Substitutions in a nanobody modelled against RcnR

The starting design is a 118-residue nanobody, modelled with all three CDR loops against a helical surface of the transcriptional repressor RcnR from Citrobacter koseri. Every structure and change in binding described here is computed, with none measured in the lab.

Target sequence: MSHTIRDKQKLKARASKIQGQVVALKKMLDEPHECAAVLQQIAAIRGAVNGLMREVIKGHLTEHIVHQSDEVKREDDLEVILKVLDSYIK

Starting binder: EVQLVESGGGLVQPGGSLTLSCAASGFTSSPKLTAWYRQAPGKKRELVAGIVIEDLTFYMDSVKGRFTISRDNAKNSVYLQMNSLRAEDTAVYYCAAYRVGDDIERYWGQGTLVTVSS

Folding the sequences together gives this model.
Amino acid sequence: MSHTIRDKQKLKARASKIQGQVVALKKMLDEPHECAAVLQQIAAIRGAVNGLMREVIKGHLTEHIVHQSDEVKREDDLEVILKVLDSYIK
Amino acid sequence: EVQLVESGGGLVQPGGSLTLSCAASGFTSSPKLTAWYRQAPGKKRELVAGIVIEDLTFYMDSVKGRFTISRDNAKNSVYLQMNSLRAEDTAVYYCAAYRVGDDIERYWGQGTLVTVSS
Repeated sequence: MSHTIRDKQKLKARASKIQGQVVALKKMLDEPHECAAVLQQIAAIRGAVNGLMREVIKGHLTEHIVHQSDEVKREDDLEVILKVLDSYIK
Repeated sequence: EVQLVESGGGLVQPGGSLTLSCAASGFTSSPKLTAWYRQAPGKKRELVAGIVIEDLTFYMDSVKGRFTISRDNAKNSVYLQMNSLRAEDTAVYYCAAYRVGDDIERYWGQGTLVTVSS
């Protein structure tokens, strides 16, 4: 199954949530005595970005592995995905 | 030396359950993917399910909803819980681990036989 409009809308919704969290962070920085709260908000943003990355990875696995009928191409695509993941996720 | 050892295969009735395990040793770093494959008599080996990085799982459509892959990092083991087994699940099940170095390195276990029969 290829990427659908629904899949893109789901990813954009996650991105919009992250955008809101960044806006909230900017507002918190107007209060310089709340360093712990700022760090907690940054950690929440990092978690949300990781969640978005995981959803993108899941979509690629579904499109290129689960729904790929050609087993040679599936194995080739799996190796490509693994190299990409190794570059970006330690 | 890298080794993968499968266990848990056996004879089971249709509708029954089995848990396969894949114990890994000799890896200097955790594999990026551990996957289960199966090969039925007279068929090519086919991918069944995998677990990527730490906990991102995927399943081929033929097993989705019936099989669950999981990992126990303390035991360096990956498991395949197989429920609602059918005759077409009869196969030798292989564990494969993929490590990324200069190239992709794939390691295989010896296989464990699952027979689903009345």

Numbering runs sequentially along each chain, not by an antibody scheme. The binder's Leu33, Tyr98 and Val100 cover a patch around target Leu78 and Leu82, and its Ile53 meets target Leu85 and Ile89. Binder Val52, Leu56 and Phe58 gather around target Leu61. Salt bridges join binder Lys32, Asp55 and Arg106 to target Asp86, Arg54 and Glu75, respectively. Each candidate makes substitutions in the baseline, the best binder so far.

1. Is binding enhanced by leucine 33 to isoleucine, isoleucine 53 to tryptophan and aspartate 55 to alanine? Prediction: No, diminished, and the baseline stays. The substitutions reshape two hydrophobic contacts and remove the charge that pairs with target Arg54. The candidate cannot be placed reliably on the target, so its contacts cannot show which change matters.

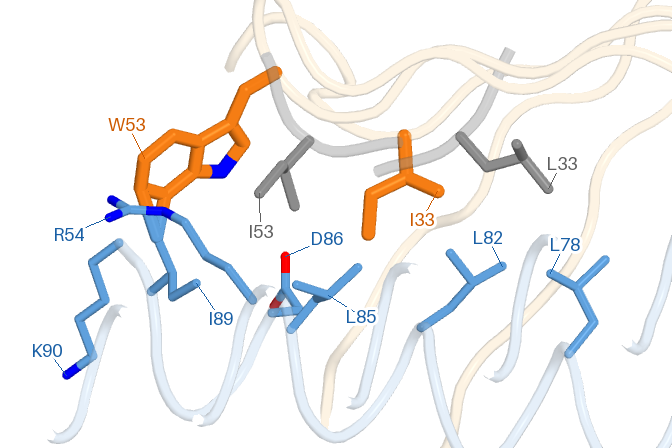
Isoleucine 53 to tryptophan and leucine 33 to isoleucine near target Leu78, Leu82, Leu85 and Ile89, with old side chains gray, new ones orange and target residues blue. In every panel, a dashed line is a polar contact in that particular model; only those that persist from model to model count as bonds in the text.

2. Do tyrosine 98 to isoleucine, valine 100 to histidine and arginine 106 to tyrosine favour binding or disfavour it? Prediction: They disfavour it and are dropped. In the baseline, Tyr98 hydrogen-bonds to target Glu75, Arg106 pairs with the same acid, and Val100 touches target Leu82 and Asp86. Disturbing all three may undermine CDR3, though no dependable pose emerges to confirm this.

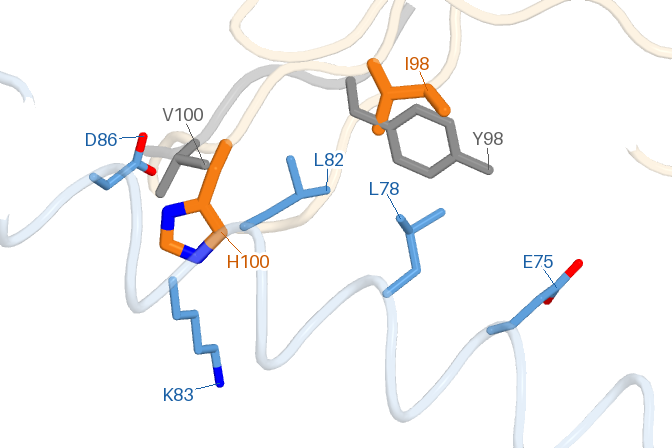
Valine 100 to histidine and tyrosine 98 to isoleucine, with target Glu75, Leu78, Leu82 and Asp86.

3. Should glutamate 54 to leucine, leucine 56 to valine and aspartate 102 to glycine make binding worse? Prediction: No, this candidate should bind better, and it becomes the baseline. Neither acid holds a steady contact, whereas Leu54 lies against target Met53 and Arg54, and Gly102 grazes target Lys83. Val56 keeps target Ile57 and Lys58 while exchanging Leu61 for Arg54. Added nonpolar contact may outweigh the loss of binder Asp55's salt bridge, but no single substitution can be credited.

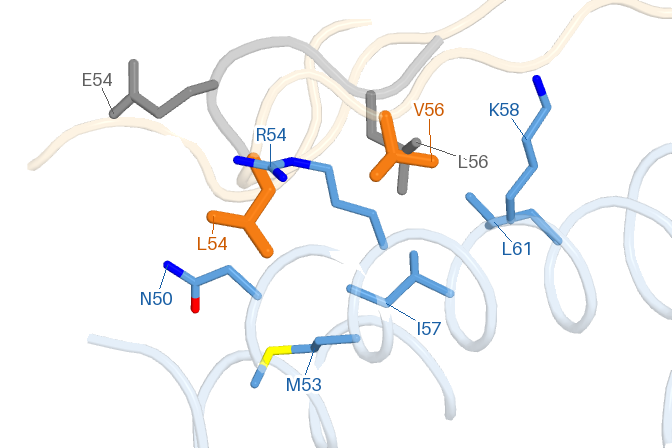
Leucine 56 to valine and glutamate 54 to leucine, with target Met53, Arg54, Ile57 and Lys58.

4. Do leucine 54 to tyrosine, isoleucine 104 to lysine and arginine 106 to lysine improve recognition of the target? Prediction: No, recognition worsens, so the baseline stands. With no trustworthy pose, explanations are tentative. Tyrosine may be too bulky beside target Met53, Lys104 puts a positive charge where isoleucine meets target Glu79 and Lys83, and Lys106 may pair less well with target Glu75.

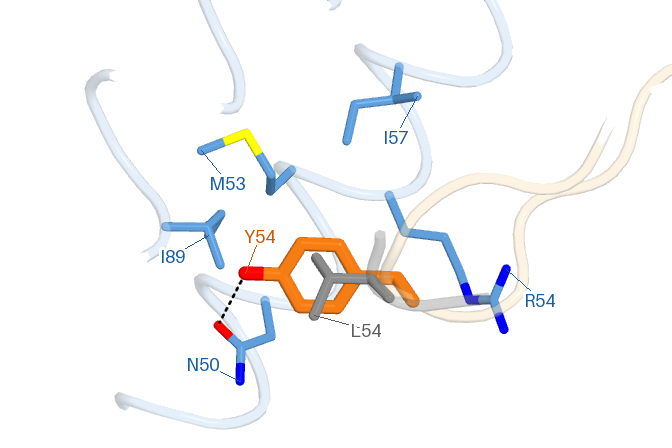
Leucine 54 to tyrosine, with target Met53, Arg54 and Ile57.

5. Is lysine 32 to valine worth making? Prediction: Probably, yes. A gain in binding is expected, and this becomes the baseline. Valine gives up the salt bridge to target Asp86 but still touches that residue and adds target Leu82. Binder Val52, Ile53 and Val100 also gain contacts, although Tyr37 loses its hydrogen bond to target Glu75. Extending the hydrophobic patch seems more useful here than pairing charges.

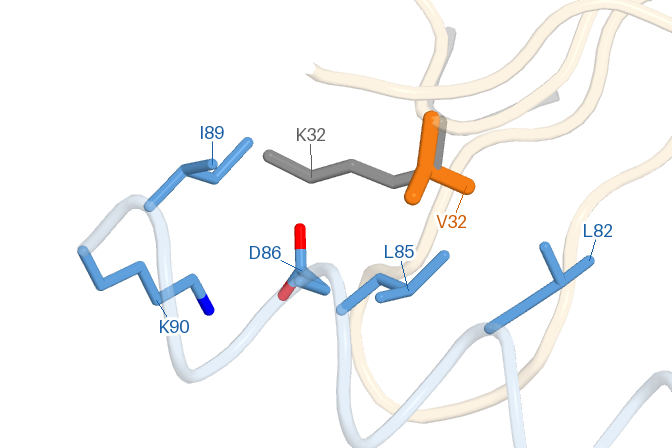
Lysine 32 to valine, with target Leu82, Leu85 and Asp86.

6. Is binding enhanced by threonine 34 to serine, isoleucine 104 to valine and glutamate 105 to threonine? Prediction: No, essentially unaltered, and the baseline is kept. Binder positions 34 and 105 have no lasting target contact before or after. Val104 reaches target Glu79, Leu82 and Lys83 just as isoleucine does, which may explain the unchanged result.

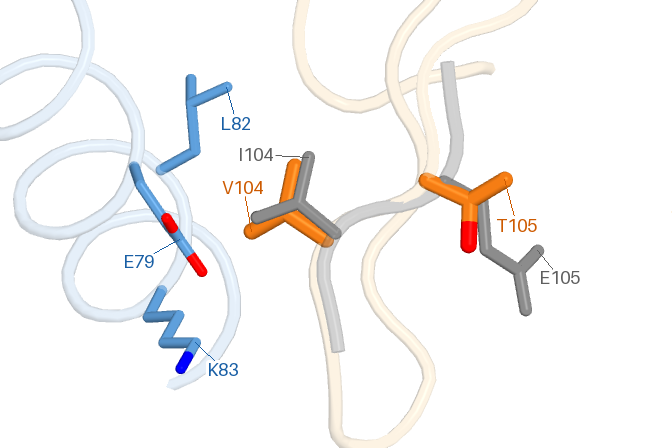
Isoleucine 104 to valine and glutamate 105 to threonine, with target Glu79, Leu82 and Lys83.

7. Does valine 56 to methionine favour binding or disfavour it? Prediction: It strongly disfavours it, and valine stays. Methionine retains target Arg54 and Ile57 but loses Lys58. Despite some new contacts elsewhere, binder Val52 leaves target Leu61, and binder Ile53 leaves target Ile57 and Leu85. The longer side chain appears to shift how CDR2 sits.

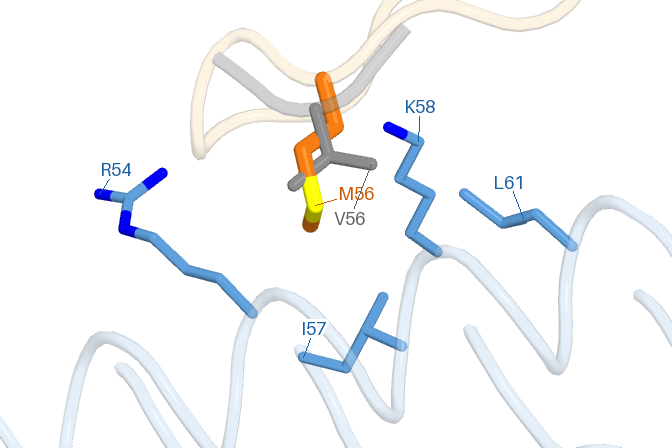
Valine 56 to methionine, with target Arg54, Ile57, Lys58 and Leu61.

8. Should a candidate with valine 32 to lysine, leucine 54 to phenylalanine and valine 56 to isoleucine bind worse than the baseline? Prediction: Yes, far worse, and it is set aside. Lys32 regains its salt bridge but loses target Leu82, reversing a favourable substitution. Phe54 trades target Met53 for Ile89, while Ile56 keeps valine's partners. Binder Val52 and Ile53 lose contacts, suggesting that extra bulk also displaces CDR2.

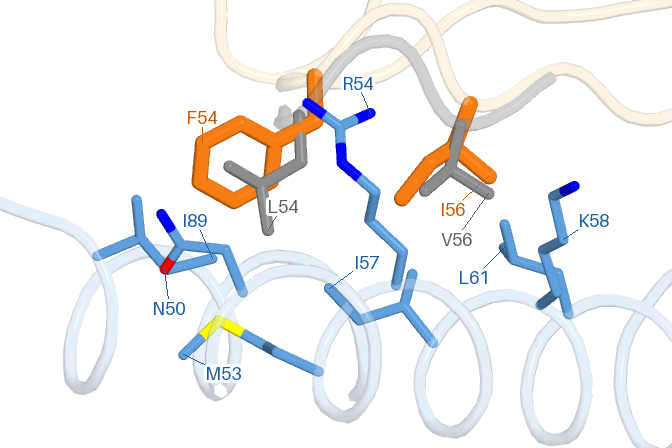
Leucine 54 to phenylalanine and valine 56 to isoleucine, with target Met53, Arg54, Ile57 and Ile89.

9. Do valine 56 to methionine, tyrosine 59 to arginine and tyrosine 98 to tryptophan improve recognition? Prediction: No, recognition worsens greatly, and none is kept. The model finds no convincing arrangement. Met56, already unfavourable alone, could be enough to explain this. That leaves open the effect of replacing Tyr59, which brushes target Val66, or Tyr98, which covers target Leu78 and Leu82.

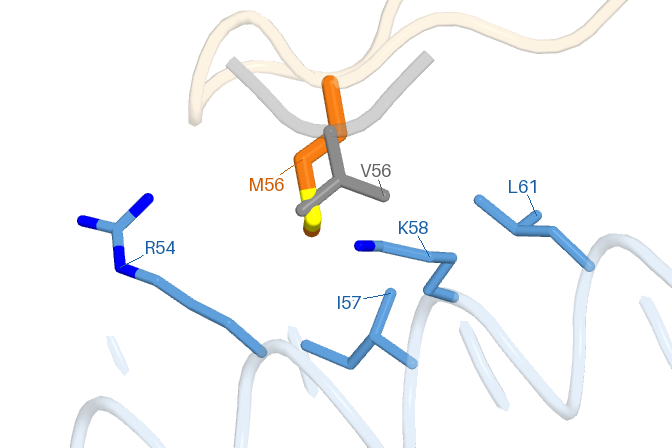
Valine 56 to methionine, with target Arg54, Ile57 and Lys58.

10. Is isoleucine 104 to valine worth making alone? Prediction: Not for binding, as no change is expected, and the baseline stays. Both branched side chains rest on target Glu79, Leu82 and Lys83, so isoleucine's extra carbon seems dispensable.

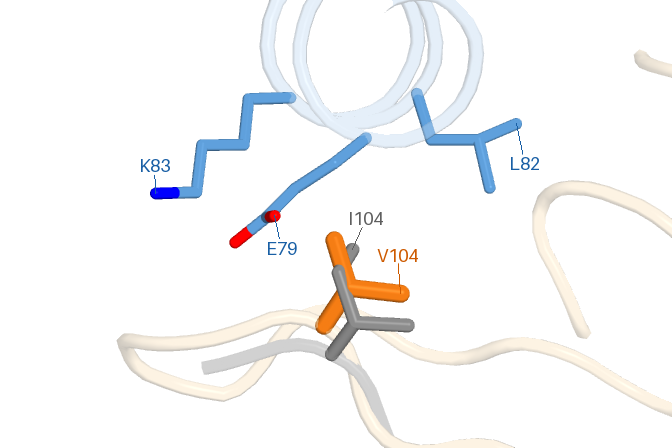
Isoleucine 104 to valine, with target Glu79, Leu82 and Lys83.

11. Is binding enhanced by isoleucine 53 to proline, glycine 101 to arginine and isoleucine 104 to valine? Prediction: Yes, enhanced, and all three enter the baseline. Pro53 keeps target Leu85 and Ile89 but gives up Ile57 and Tyr88. Val104 keeps the same partners, and position 101 has no steady contact either way. The contacts do not explain the gain, although adding proline or replacing glycine can stiffen a loop.

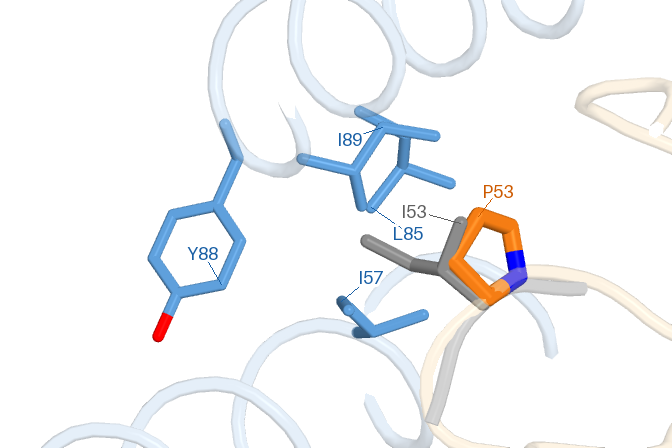
Isoleucine 53 to proline, with target Ile57, Leu85, Tyr88 and Ile89.

12. Do serine 30 to arginine, proline 53 to isoleucine and glutamate 105 to threonine favour binding or disfavour it? Prediction: Neither, it seems, so the baseline holds. Ile53 recovers target Ile57 and Tyr88 without evident benefit. Binder positions 30 and 105 form no stable target contacts, which may be why their changes in charge are tolerated.

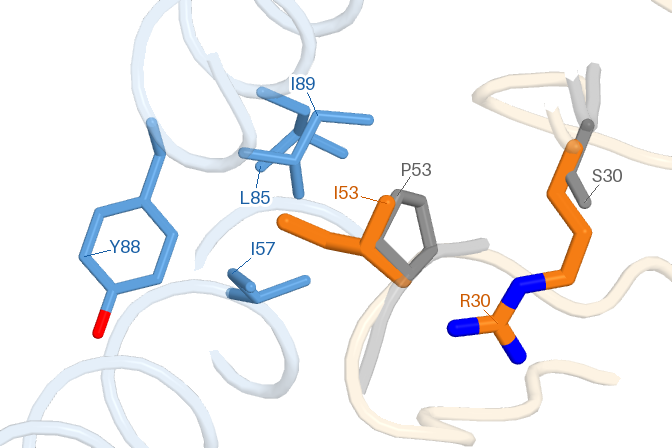
Proline 53 to isoleucine and serine 30 to arginine, with target Ile57, Leu85, Tyr88 and Ile89.

13. Should serine 30 to arginine, threonine 34 to methionine and proline 53 to isoleucine weaken binding? Prediction: No, it should be about the same, and the baseline is unchanged. Ile53 again touches more of the target than proline does, while neither Arg30 nor Met34 finds a steady partner despite its greater length.

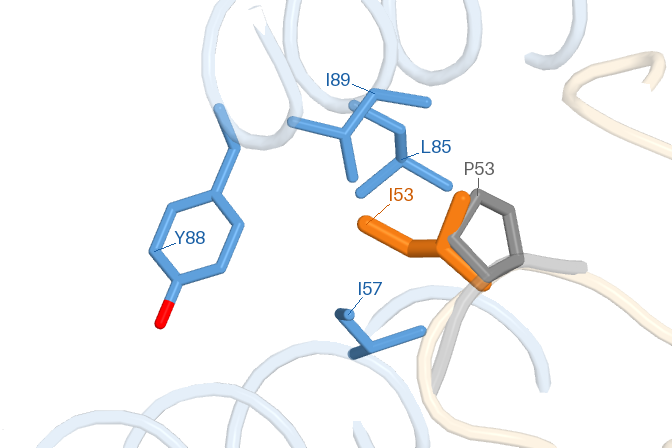
Proline 53 to isoleucine, with target Ile57, Leu85, Tyr88 and Ile89.

14. Do leucine 54 to alanine, tyrosine 59 to alanine and tyrosine 98 to leucine improve recognition? Prediction: No, recognition worsens sharply, and the candidate is dropped. All three side chains shrink, plausibly removing cover from target Met53 and Arg54 at one site and Leu78 and Leu82 at another. The new pose is too uncertain to apportion the loss.

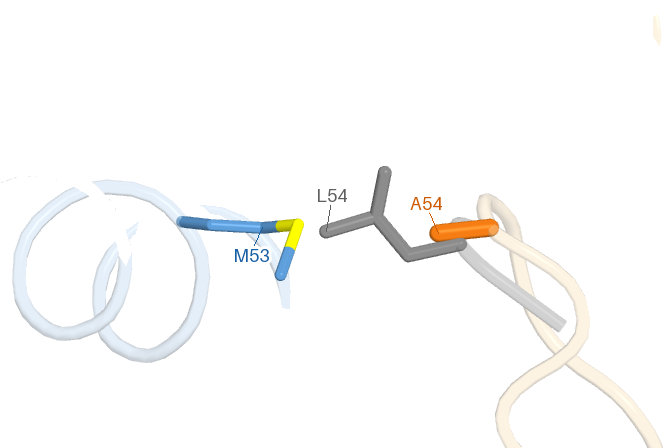
Leucine 54 to alanine beside target Met53, with the old binder laid onto the new pose.

15. Is proline 53 to isoleucine worthwhile by itself? Prediction: Not for binding, which should be unchanged, so proline stays. Both residues touch target Leu85 and Ile89, and isoleucine adds Ile57. Proline therefore seems unnecessary for candidate 11's gain. Since Val104 is also neutral alone, this points indirectly to Arg101, which is never tested singly.

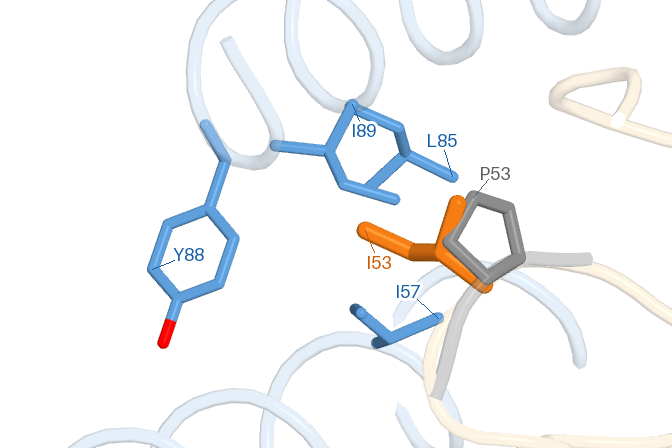
Proline 53 to isoleucine, with target Ile57, Leu85 and Ile89.

16. Is binding enhanced by leucine 33 to tryptophan, valine 56 to tyrosine and glycine 102 to aspartate? Prediction: No, greatly diminished, and the baseline remains. Large rings may not fit where Leu33 meets target Leu78 and Leu82, or where Val56 meets target Arg54, Ile57 and Lys58. No reliable placement is available to check this or the role of the restored aspartate.

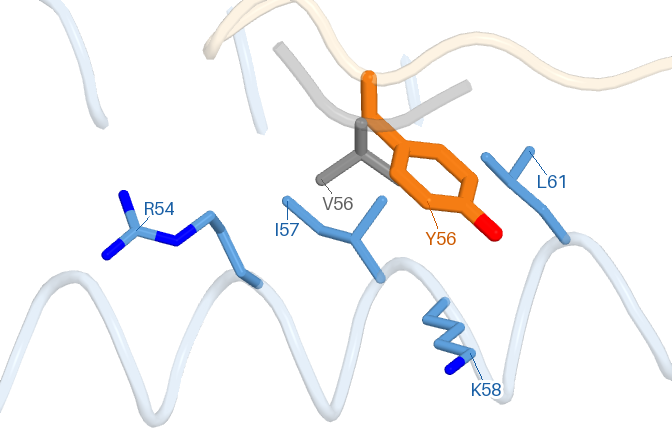
Valine 56 to tyrosine, with target Arg54, Ile57, Lys58 and Leu61.

17. Do valine 32 to isoleucine, leucine 54 to phenylalanine and arginine 99 to leucine favour binding or disfavour it? Prediction: They disfavour it heavily and are not kept. Ile32 and Phe54 both reach additional target residues, and position 99 still has no steady partner. However, binder position 54 loses its backbone hydrogen bond to target Arg54, and Pro53 loses target Leu85. The wider contact may come with a poorer fit.

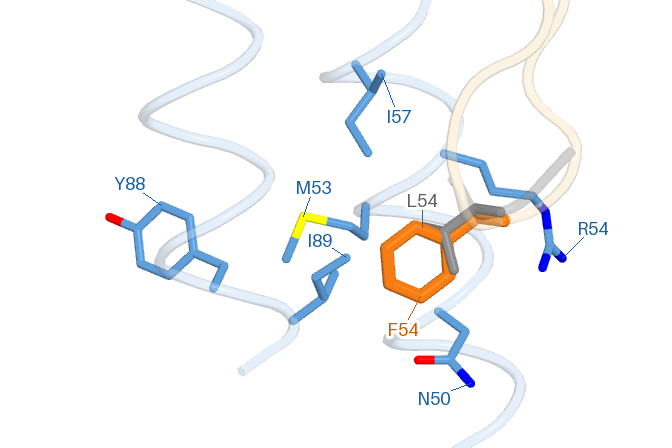
Leucine 54 to phenylalanine, with target Met53, Arg54, Ile57 and Ile89.

18. Should a candidate with serine 30 to arginine, proline 53 to isoleucine and leucine 54 to phenylalanine bind worse than the baseline? Prediction: Yes, far worse, so the baseline stands. Phe54 adds target Ile89 but lacks the backbone hydrogen bond to target Arg54, and binder position 53 loses target Leu85. The other two substitutions are tolerated in candidates 12 and 13, making phenylalanine the likely cause.

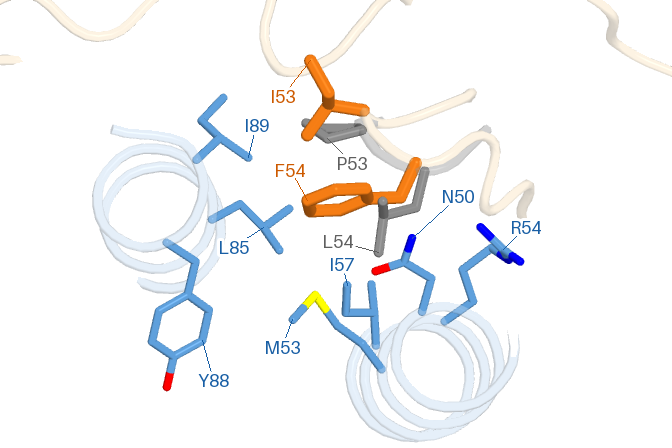
Leucine 54 to phenylalanine and proline 53 to isoleucine, with target Met53, Arg54, Leu85 and Ile89.

The best design overall is candidate 11: EVQLVESGGGLVQPGGSLTLSCAASGFTSSPVLTAWYRQAPGKKRELVAGIVPLDVTFYMDSVKGRFTISRDNAKNSVYLQMNSLRAEDTAVYYCAAYRVRGDVERYWGQGTLVTVSS

It carries Val32, Pro53, Leu54, Val56, Arg101, Gly102 and Val104 from candidates 3, 5 and 11. It is predicted to bind far better than the start, with moderate confidence in the modelled interface.

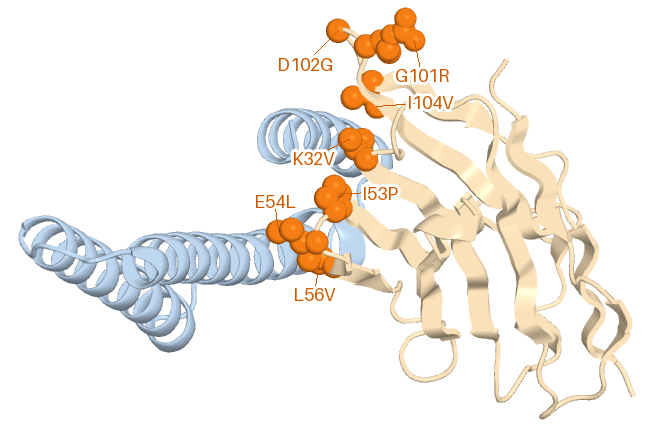
The whole final complex, with the target pale blue, the binder pale orange and side chains that differ from the start as orange spheres.

For this target, the predictions favour a largely hydrophobic binding face with closely matched side-chain sizes. Binder Val32, Leu33, Tyr98 and Val104 surround target Leu82, with binder Val100 on neighbouring target Lys83 and Asp86. Valine is preferred to lysine at position 32, even at the cost of a salt bridge. Binder Phe58 covers target Leu61, Ile65 and Val66, and binder Arg106 pairs with target Glu75, though neither is tested alone.

In CDR2, the predictions favour leucine at 54 and compact valine at 56, against the target helix from Met53 to Lys58. Binder position 53 accepts proline or isoleucine, much as 104 in CDR3 accepts valine or isoleucine, and Arg101 is worth retaining on indirect evidence. The clearest things to avoid are methionine at 56 and aromatic rings at 54. Every candidate replacing binder Leu33, Tyr98 or Arg106 is also predicted to bind worse, although always with other substitutions present.